The starting design was a 114-residue nanobody, modelled against a PadR family transcriptional regulator with its three CDRs and part of its framework touching the target. Nothing here was measured: the structures were predicted, and the effect of each mutation was inferred from those predictions.

Target sequence: MARSLLTDFELMILLATLRVGEGAYGVAIAREIERTGGRRVVLGAVYTALDRLERNGLVTSTVGEPTAERGGRAKRIFEVTPVGVRAVRSTQNALVSLWTGLPELKGAPS

Starting nanobody: QVQLQESGGGLVQAGGSLRLSCAASGSITSDSLMGWYRQAPGKQREFVAISYKGKPYYAGSVKGRFTISRDNAKNTVYLQMNSLEPEDTAVYYCNVHPDTPKYWGQGTQVTVSA

The predicted pose of the binder on its target:
Amino acid sequence: MARSLLTDFELMILLATLRVGEGAYGVAIAREIERTGGRRVVLGAVYTALDRLERNGLVTSTVGEPTAERGGRAKRIFEVTPVGVRAVRSTQNALVSLWTGLPELKGAPS
Amino acid sequence: QVQLQESGGGLVQAGGSLRLSCAASGSITSDSLMGWYRQAPGKQREFVAISYKGKPYYAGSVKGRFTISRDNAKNTVYLQMNSLEPEDTAVYYCNVHPDTPKYWGQGTQVTVSA
């Protein structure tokens, strides 16, 4: 079925992961969402969403270098897959299609 | 339109190997995303591996044991599954994603006995 769209939170997580780039771990992803969206995020919710995205193939993770921040434990480092990029594009295209031509939204950024 | 046919499933003892094949026909290119997902009874379908522009991506649970490969001349993707565990038991589905929409095969059963 080629009809699933990302939730707003999933979209924000994938975009934030792409913006953080190499070495994207959960805290960095959460910080990026908060910085750009002005929205407070719970780190546990970020990891729950990342786990679901990984099960569906939209991200992959690897174990990174241990740091003092995690008591010496290695971080999970996330990468958006080509499936994830296409899901972002599909969601963007659907939203733009619905957005376009609405007089109530005239003057919004496009 | 894309049509997919999986093959190569079967029954194997733990520690054994299987090679799955998925032949694709229709409108696909070397830039199409091809891969494998699996679904165990009563569980959600989960990512196994994908191949895109010569680069593989693997679920953590299969990394190092499974290898995805692709023959663009035959429009066929393969999944070599080594060191199989009972937890790998599932219906394995081929997936092709030319851009939109996604296309799925009918699935091939893999059963790993203890």
């Amino acid at each position: 079925m080629a009809r699933s769209l990302l939730t707003d939170f999933e979209l924000m997580i994938l975009l934030a992961t792409l913006r953080v780039g190499e070495g994207a771990y959960g805290v960095a992803i959460a910080r990026e969402i908060e910085r750009t969206g002005g929205r407070r995020v719970v780190l546990g919710a970020v990891y729950t969403a990342l786990d679901r995205l990984e099960r569906n193939g939209l991200v992959t993770s690897t174990v990174g270098e241990p740091t003092a921040e995690r008591g010496g434990r290695a971080k999970r480092i996330f990468e958006v897959t080509p499936v994830g990029v296409r899901a972002v594009r599909s969601t963007q295209n659907a939203l733009v299609s619905l957005w376009t031509g609405l007089p109530e939204l005239k003057g919004a950024p496009s | 339109q894309v049509q997919l046919q999986e093959s190569g499933g079967g029954l194997v003892q733990a520690g054994g190997s299987l090679r799955l094949s998925c032949a694709a026909s229709g409108s696909i290119t070397s830039d199409s995303l091809m891969g494998w997902y699996r679904q165990a009874p009563g569980k959600q379908r989960e990512f196994v591996a994908i191949s895109y522009k010569g680069k593989p991506y693997y679920a953590g649970s299969v990394k190092g044991r499974f290898t995805i490969s692709r023959d663009n001349a035959k429009n066929t993707v393969y999944l070599q599954m080594n060191s199989l565990e009972p937890e790998d038991t599932a219906v394995y589905y081929c997936n092709v994603h030319p851009d939109t929409p996604k296309y799925w095969g009918q699935g091939t059963q893999v059963t790993v006995s203890a």

Numbering runs sequentially along each chain, without an antibody scheme. The nanobody's L33, Y52 and Y57 gathered around target P82, while D31 and H97 hydrogen-bonded to target R86, a helical turn further on. Nanobody K55 formed a salt bridge with target E79, and framework residues Y37, Q44, E46 and F47 lay against the patch around target R55 and N56. Each mutant was made from the best design so far, its parent.

The first mutant, Y to N at position 57 with P to Y at position 101, was expected to hurt binding badly. Y57 had rested on target T81 and P82, whereas P101 had no steady contact. The mutant could not be placed reliably, so blaming the lost ring is only an inference.

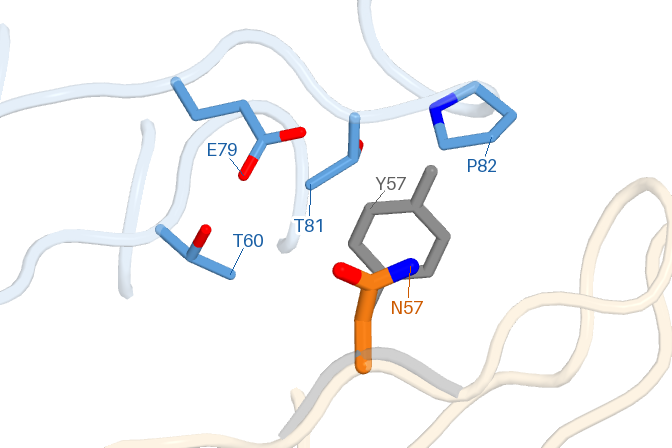
Y to N at position 57, overlaid on the parent's pose by target T60, E79, T81 and P82, with the old side chain gray, the new one orange and the target blue. Only one of the repeated predictions is pictured each time, with dashes for its possible hydrogen bonds; a bond that most other predictions lack is treated as absent in the text.

Y to V at position 52 with T to Y at position 100 was also expected to hurt greatly. Valine still met target P82, and the new tyrosine only grazed target R86, A87 and S90. Nanobody H97 lost a hydrogen bond to target R86, which may account for some of the cost.

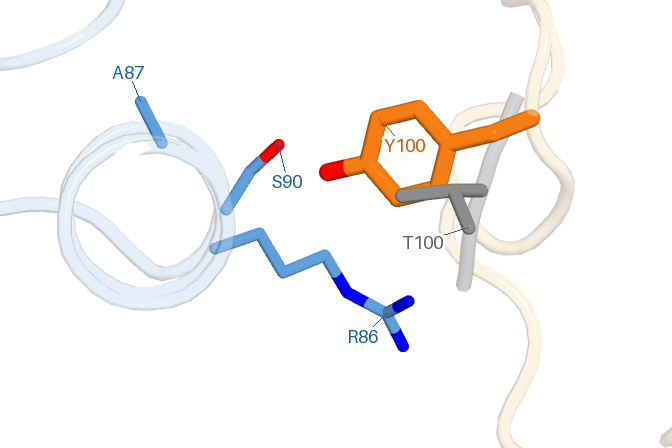
T to Y at position 100, with target R86, A87 and S90.

For D to Y at position 31 with I to N at position 50, the prediction was severe harm. D31 had made a backbone hydrogen bond with target R86, and I50 had lightly touched target T81 through V83. No dependable complex emerged to show which mutation mattered.

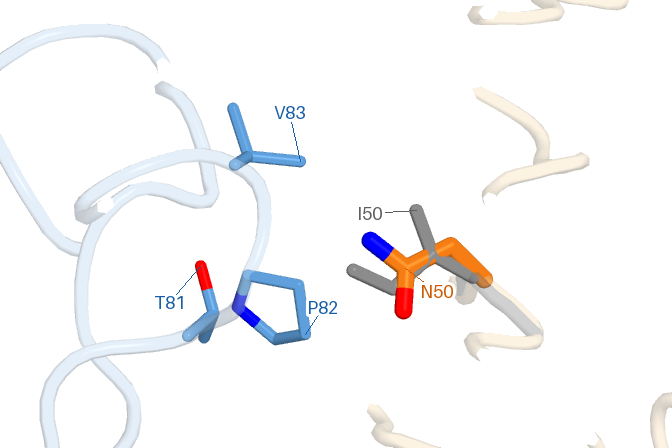
I to N at position 50, overlaid on the parent's pose by target T81, P82 and V83.

Pairing Y to I at position 52 with P to I at position 98 was expected to hurt a great deal. It removed a ring from target P82 and a proline near target R86 that may have stiffened CDR3. The new contacts were too uncertain to interpret.

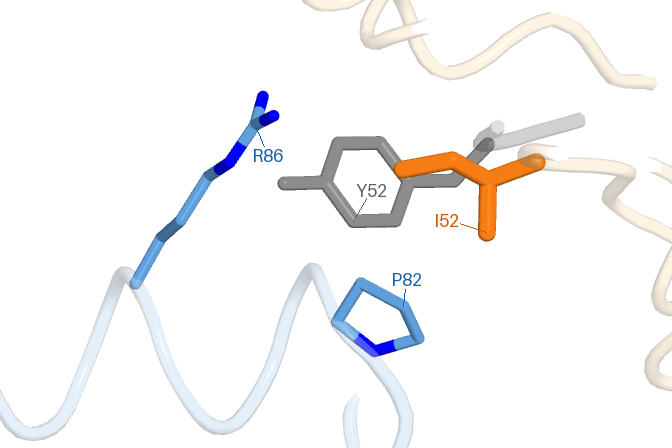
Y to I at position 52, with target P82 and R86.

L to M at position 33 with Y to N at position 57 brought another large predicted loss. Both original side chains had lain against target P82, with L33 also reaching V83 and R86 on that helix. Disturbing two sides of this cluster may explain why no convincing arrangement was found.

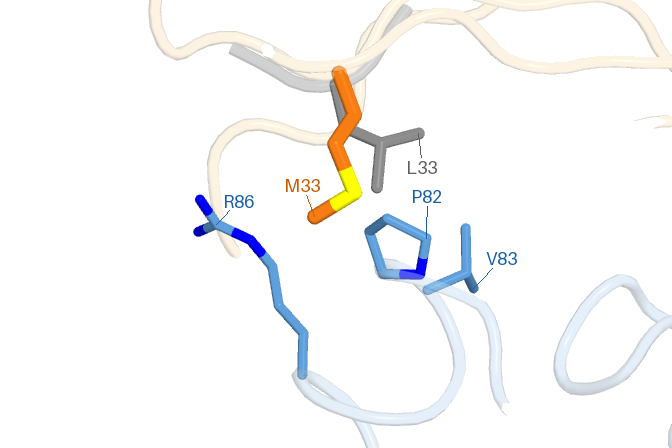
L to M at position 33, with target P82, V83 and R86.

D to G at position 31 with Y to F at position 57 was expected to hurt. Phenylalanine preserved the packing on target T81 and P82, but glycine made no steady contact. Although nanobody P98 gained contact with target V83, positions 31 and 97 both lost backbone hydrogen bonds to target R86, a plausible source of the penalty.

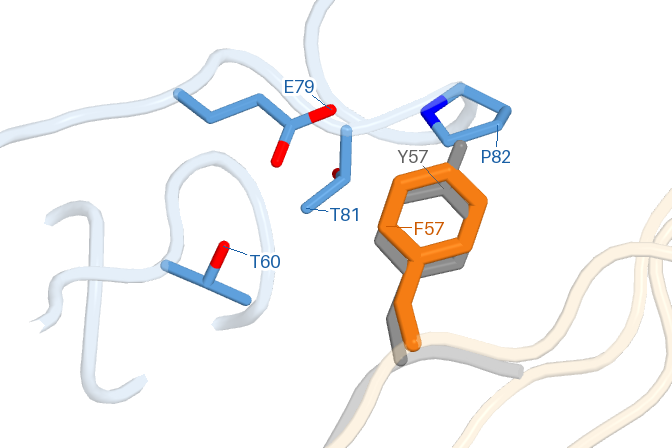
Y to F at position 57, with target T60, E79, T81 and P82.

With K to Q at position 55 and Y to M at position 57, binding was expected to suffer heavily. Neutral glutamine could not replace the salt bridge to target E79, and methionine offered target P82 no flat ring. Either could have mattered, but the mutant's placement was unresolved.

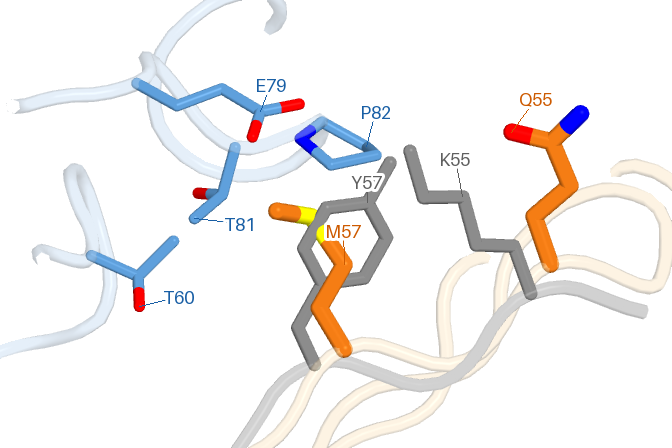
Y to M at position 57 and K to Q at position 55, with target T60, E79, T81 and P82.

L to F at position 33 with D to S at position 99 was predicted to hurt. Phenylalanine kept target V83 and R86 but lost P82, serine made no steady contact, and nanobody H97 lost a hydrogen bond to target R86. The ring may have been too bulky for the leucine's place.

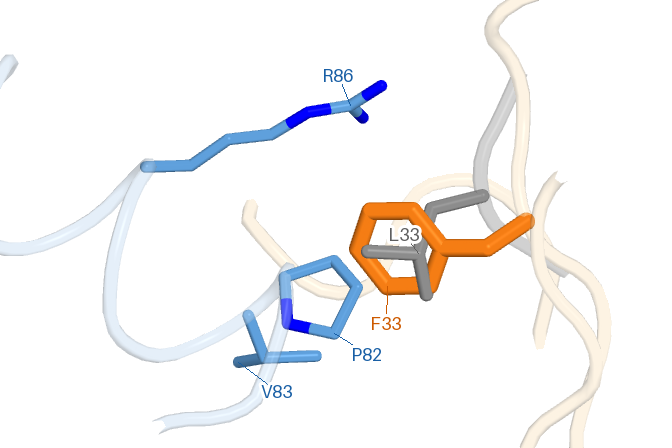
L to F at position 33, with target P82, V83 and R86.

H to Q at position 97 with T to D at position 100 was expected to help, and this mutant became the parent. Of histidine's contacts with target R86, glutamine kept only the backbone hydrogen bond, but nanobody D99 added another. D100 hydrogen-bonded to target S90, which threonine had only brushed. A carboxylate is a good acceptor for a serine hydroxyl, though the two mutations' contributions could not be separated.

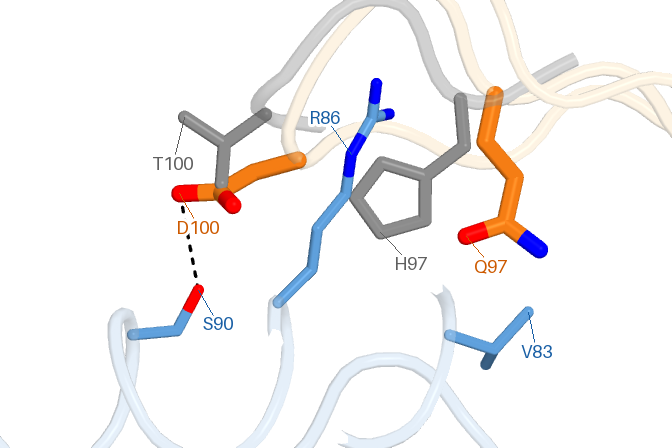
H to Q at position 97 and T to D at position 100, with target V83, R86 and S90.

D to E at position 31 with D to S at position 99 was expected to make little difference, and the parent stayed. Both positions kept their backbone hydrogen bonds to target R86, a kind of contact that can survive a change of side chain.

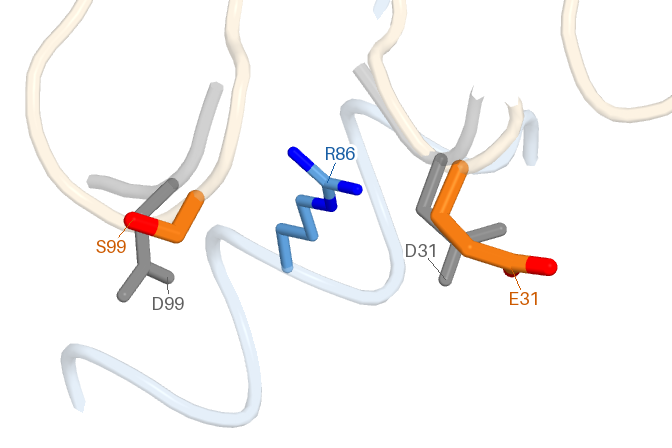
D to E at position 31 and D to S at position 99, with target R86.

Changing Y to R at position 57 and Y to L at position 58 was expected to hurt severely. Y58 had merely skimmed target T60, so the loss of Y57 from target T81 and P82 seemed the likelier cause, though there was no trustworthy complex to check.

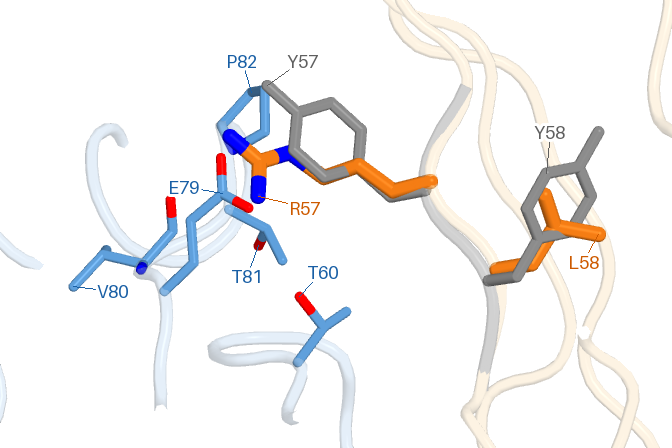
Y to R at position 57 and Y to L at position 58, overlaid on the parent's pose by target T60, E79, V80, T81 and P82.

D to G at position 31 with Y to F at position 58 left predicted binding about the same and was not kept. Here glycine retained the backbone hydrogen bond to target R86, and F58 touched target T60 as lightly as tyrosine had. Neither the carboxylate nor the hydroxyl seemed essential in this parent.

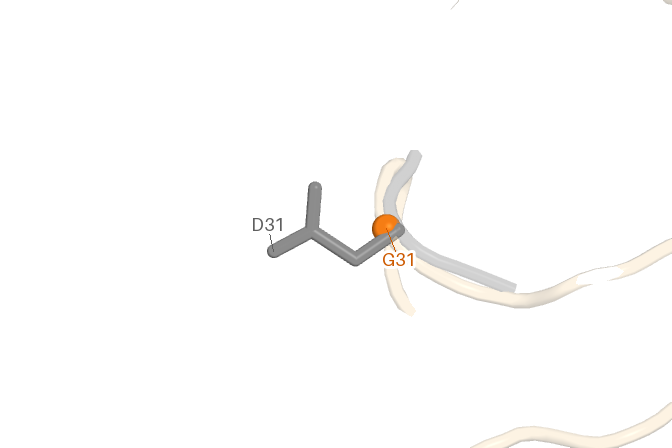
D to G at position 31, with no target residue near enough to draw.

P to E at position 98 with K to I at position 102 was predicted to help, and both were carried forward. E98 made backbone hydrogen bonds with target R3 and R86, while I102 paired backbones with target M1 and leaned on target R3. Nanobody Q97 gained packing on target V83, although F47 left target T60 and D99 lost its bond to target R86. Adding an acid and removing a lysine plausibly suited CDR3 to these arginines.

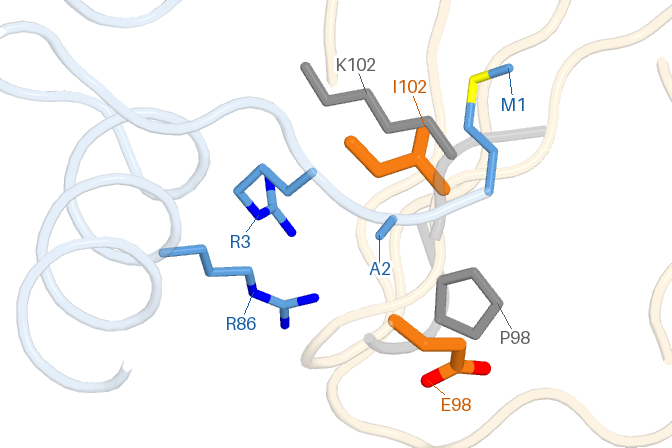
K to I at position 102 and P to E at position 98, with target M1, A2, R3 and R86.

Y to H at position 52 with I to N at position 102 was expected to hurt. Histidine still sat on target P82, but asparagine lost the backbone bond to target M1 and scarcely reached target R3. That suggested a role for isoleucine's nonpolar bulk, without clearing the histidine.

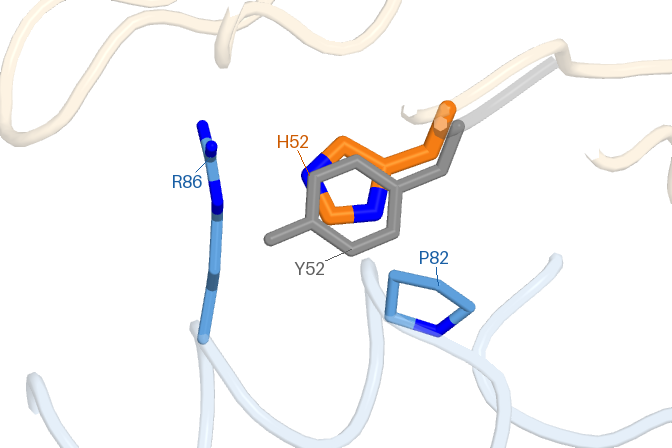
Y to H at position 52, with target P82 and R86.

L to I at position 33 with P to T at position 101 was expected to help, giving a new parent. Isoleucine covered target P82, V83 and R86 as leucine had, and position 101 still hardly touched target M1. Elsewhere, nanobody D100 gained a salt bridge to target R3 and recovered its bond to target S90, F47 returned to target T60, and E98 lost its bond to target R86. Removing the proline may have let CDR3 settle differently, or isoleucine may have fitted better.

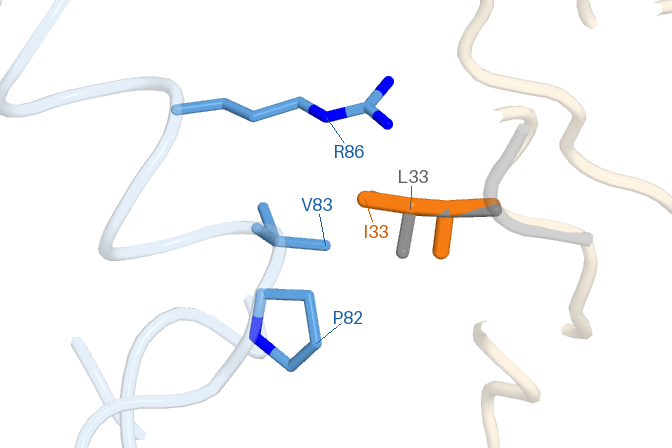
L to I at position 33, with target P82, V83 and R86.

Y to I at position 52 with Y to N at position 58 was expected to hurt sharply. Both positions kept their contacts, with target P82 and faintly with target T60, while D31 lost a salt bridge it made to target R86 in this parent. The contacts did not fully explain so large a drop.

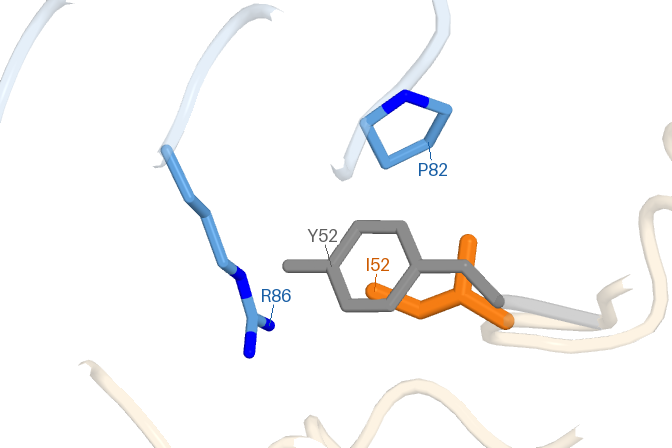
Y to I at position 52, beside target P82 and R86.

For Y to M at position 57 with Q to S at position 97, the expectation was weaker binding. Methionine lay on target T60, E79 and T81 but left P82. Serine kept glutamine's hydrogen bonds but lost target V83, which nanobody I50 picked up, and D100 lost its salt bridge to target R3. Both replacements apparently gave up useful packing.

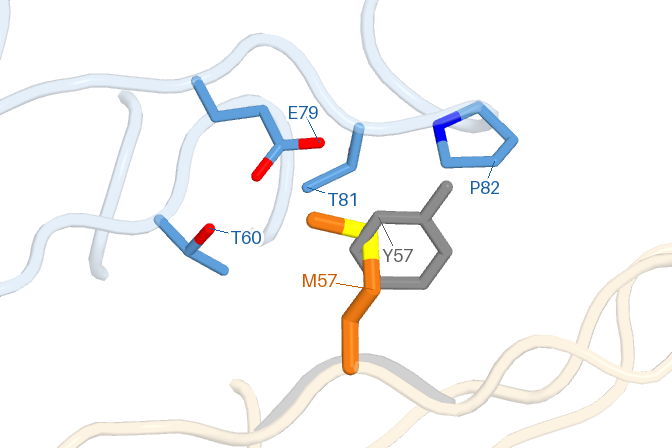
Y to M at position 57, with target T60, E79, T81 and P82.

D to W at position 100 with I to Y at position 102 was predicted to hurt. Tryptophan spread over target R86, R89 and S90, but the two positions lost their polar bonds to target M1, R3 and S90. Nanobody Q97 also let go of target R3 and V83, and Y37 stopped packing against target N56. Aromatic bulk seemed a poor substitute for that network.

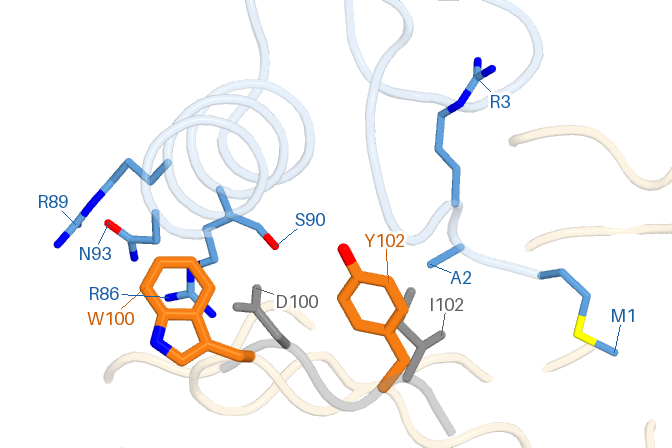
D to W at position 100 and I to Y at position 102, with target M1, A2, R3, R86, R89, S90 and N93.

Y to S at position 52 with D to V at position 100 was expected to hurt as well. Serine still reached target P82, but valine, with no carboxylate, only grazed target A2 and R3. Nanobody D31 lost its salt bridge to target R86 and D99 its backbone bond to target R3, suggesting a looser hold on both arginines.

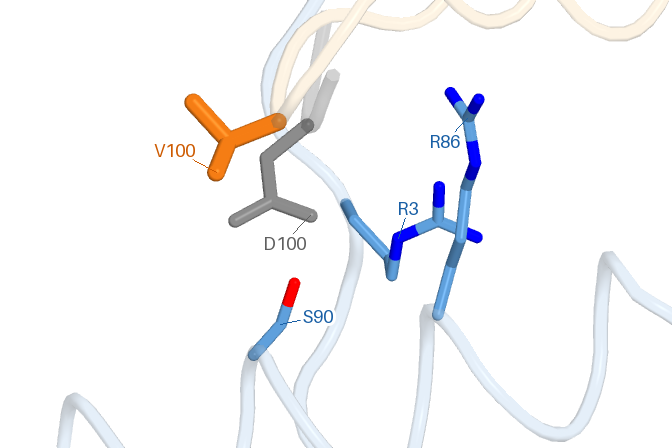
D to V at position 100, with target R3, R86 and S90.

The best design therefore carried I33, Q97, E98, D100, T101 and I102. Together these mutations were expected to help greatly relative to the start, and the interface was modelled with confidence.

Final nanobody: QVQLQESGGGLVQAGGSLRLSCAASGSITSDSIMGWYRQAPGKQREFVAISYKGKPYYAGSVKGRFTISRDNAKNTVYLQMNSLEPEDTAVYYCNVQEDDTIYWGQGTQVTVSA

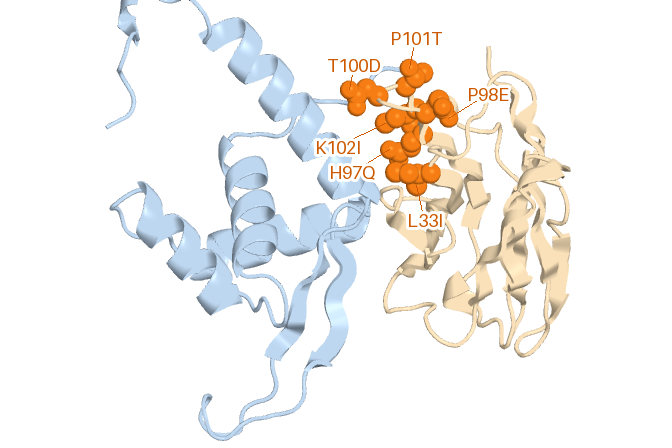
The final complex, with the target pale blue, the nanobody pale orange and the mutated side chains as orange spheres.

The predictions favored a binder that surrounded target P82 with a branched aliphatic side chain at position 33 and tyrosines at 52 and 57. Every mutant that replaced either tyrosine fared worse, although each carried a second mutation. Nanobody K55 stayed paired with target E79, and the untested framework residues Y37, Q44 and F47 held the patch around target R55. In CDR3, the predictions favored glutamine at 97 to reach target V83, aspartate at 100 to link target R3 and S90, and isoleucine at 102 along the target's N terminus. Positions 31 and 99 tolerated some change when their backbone bonds survived. The changes to avoid appeared to be removing the rings around target P82, putting aromatics at 33, 100 or 102, and giving up the acid beside target R3.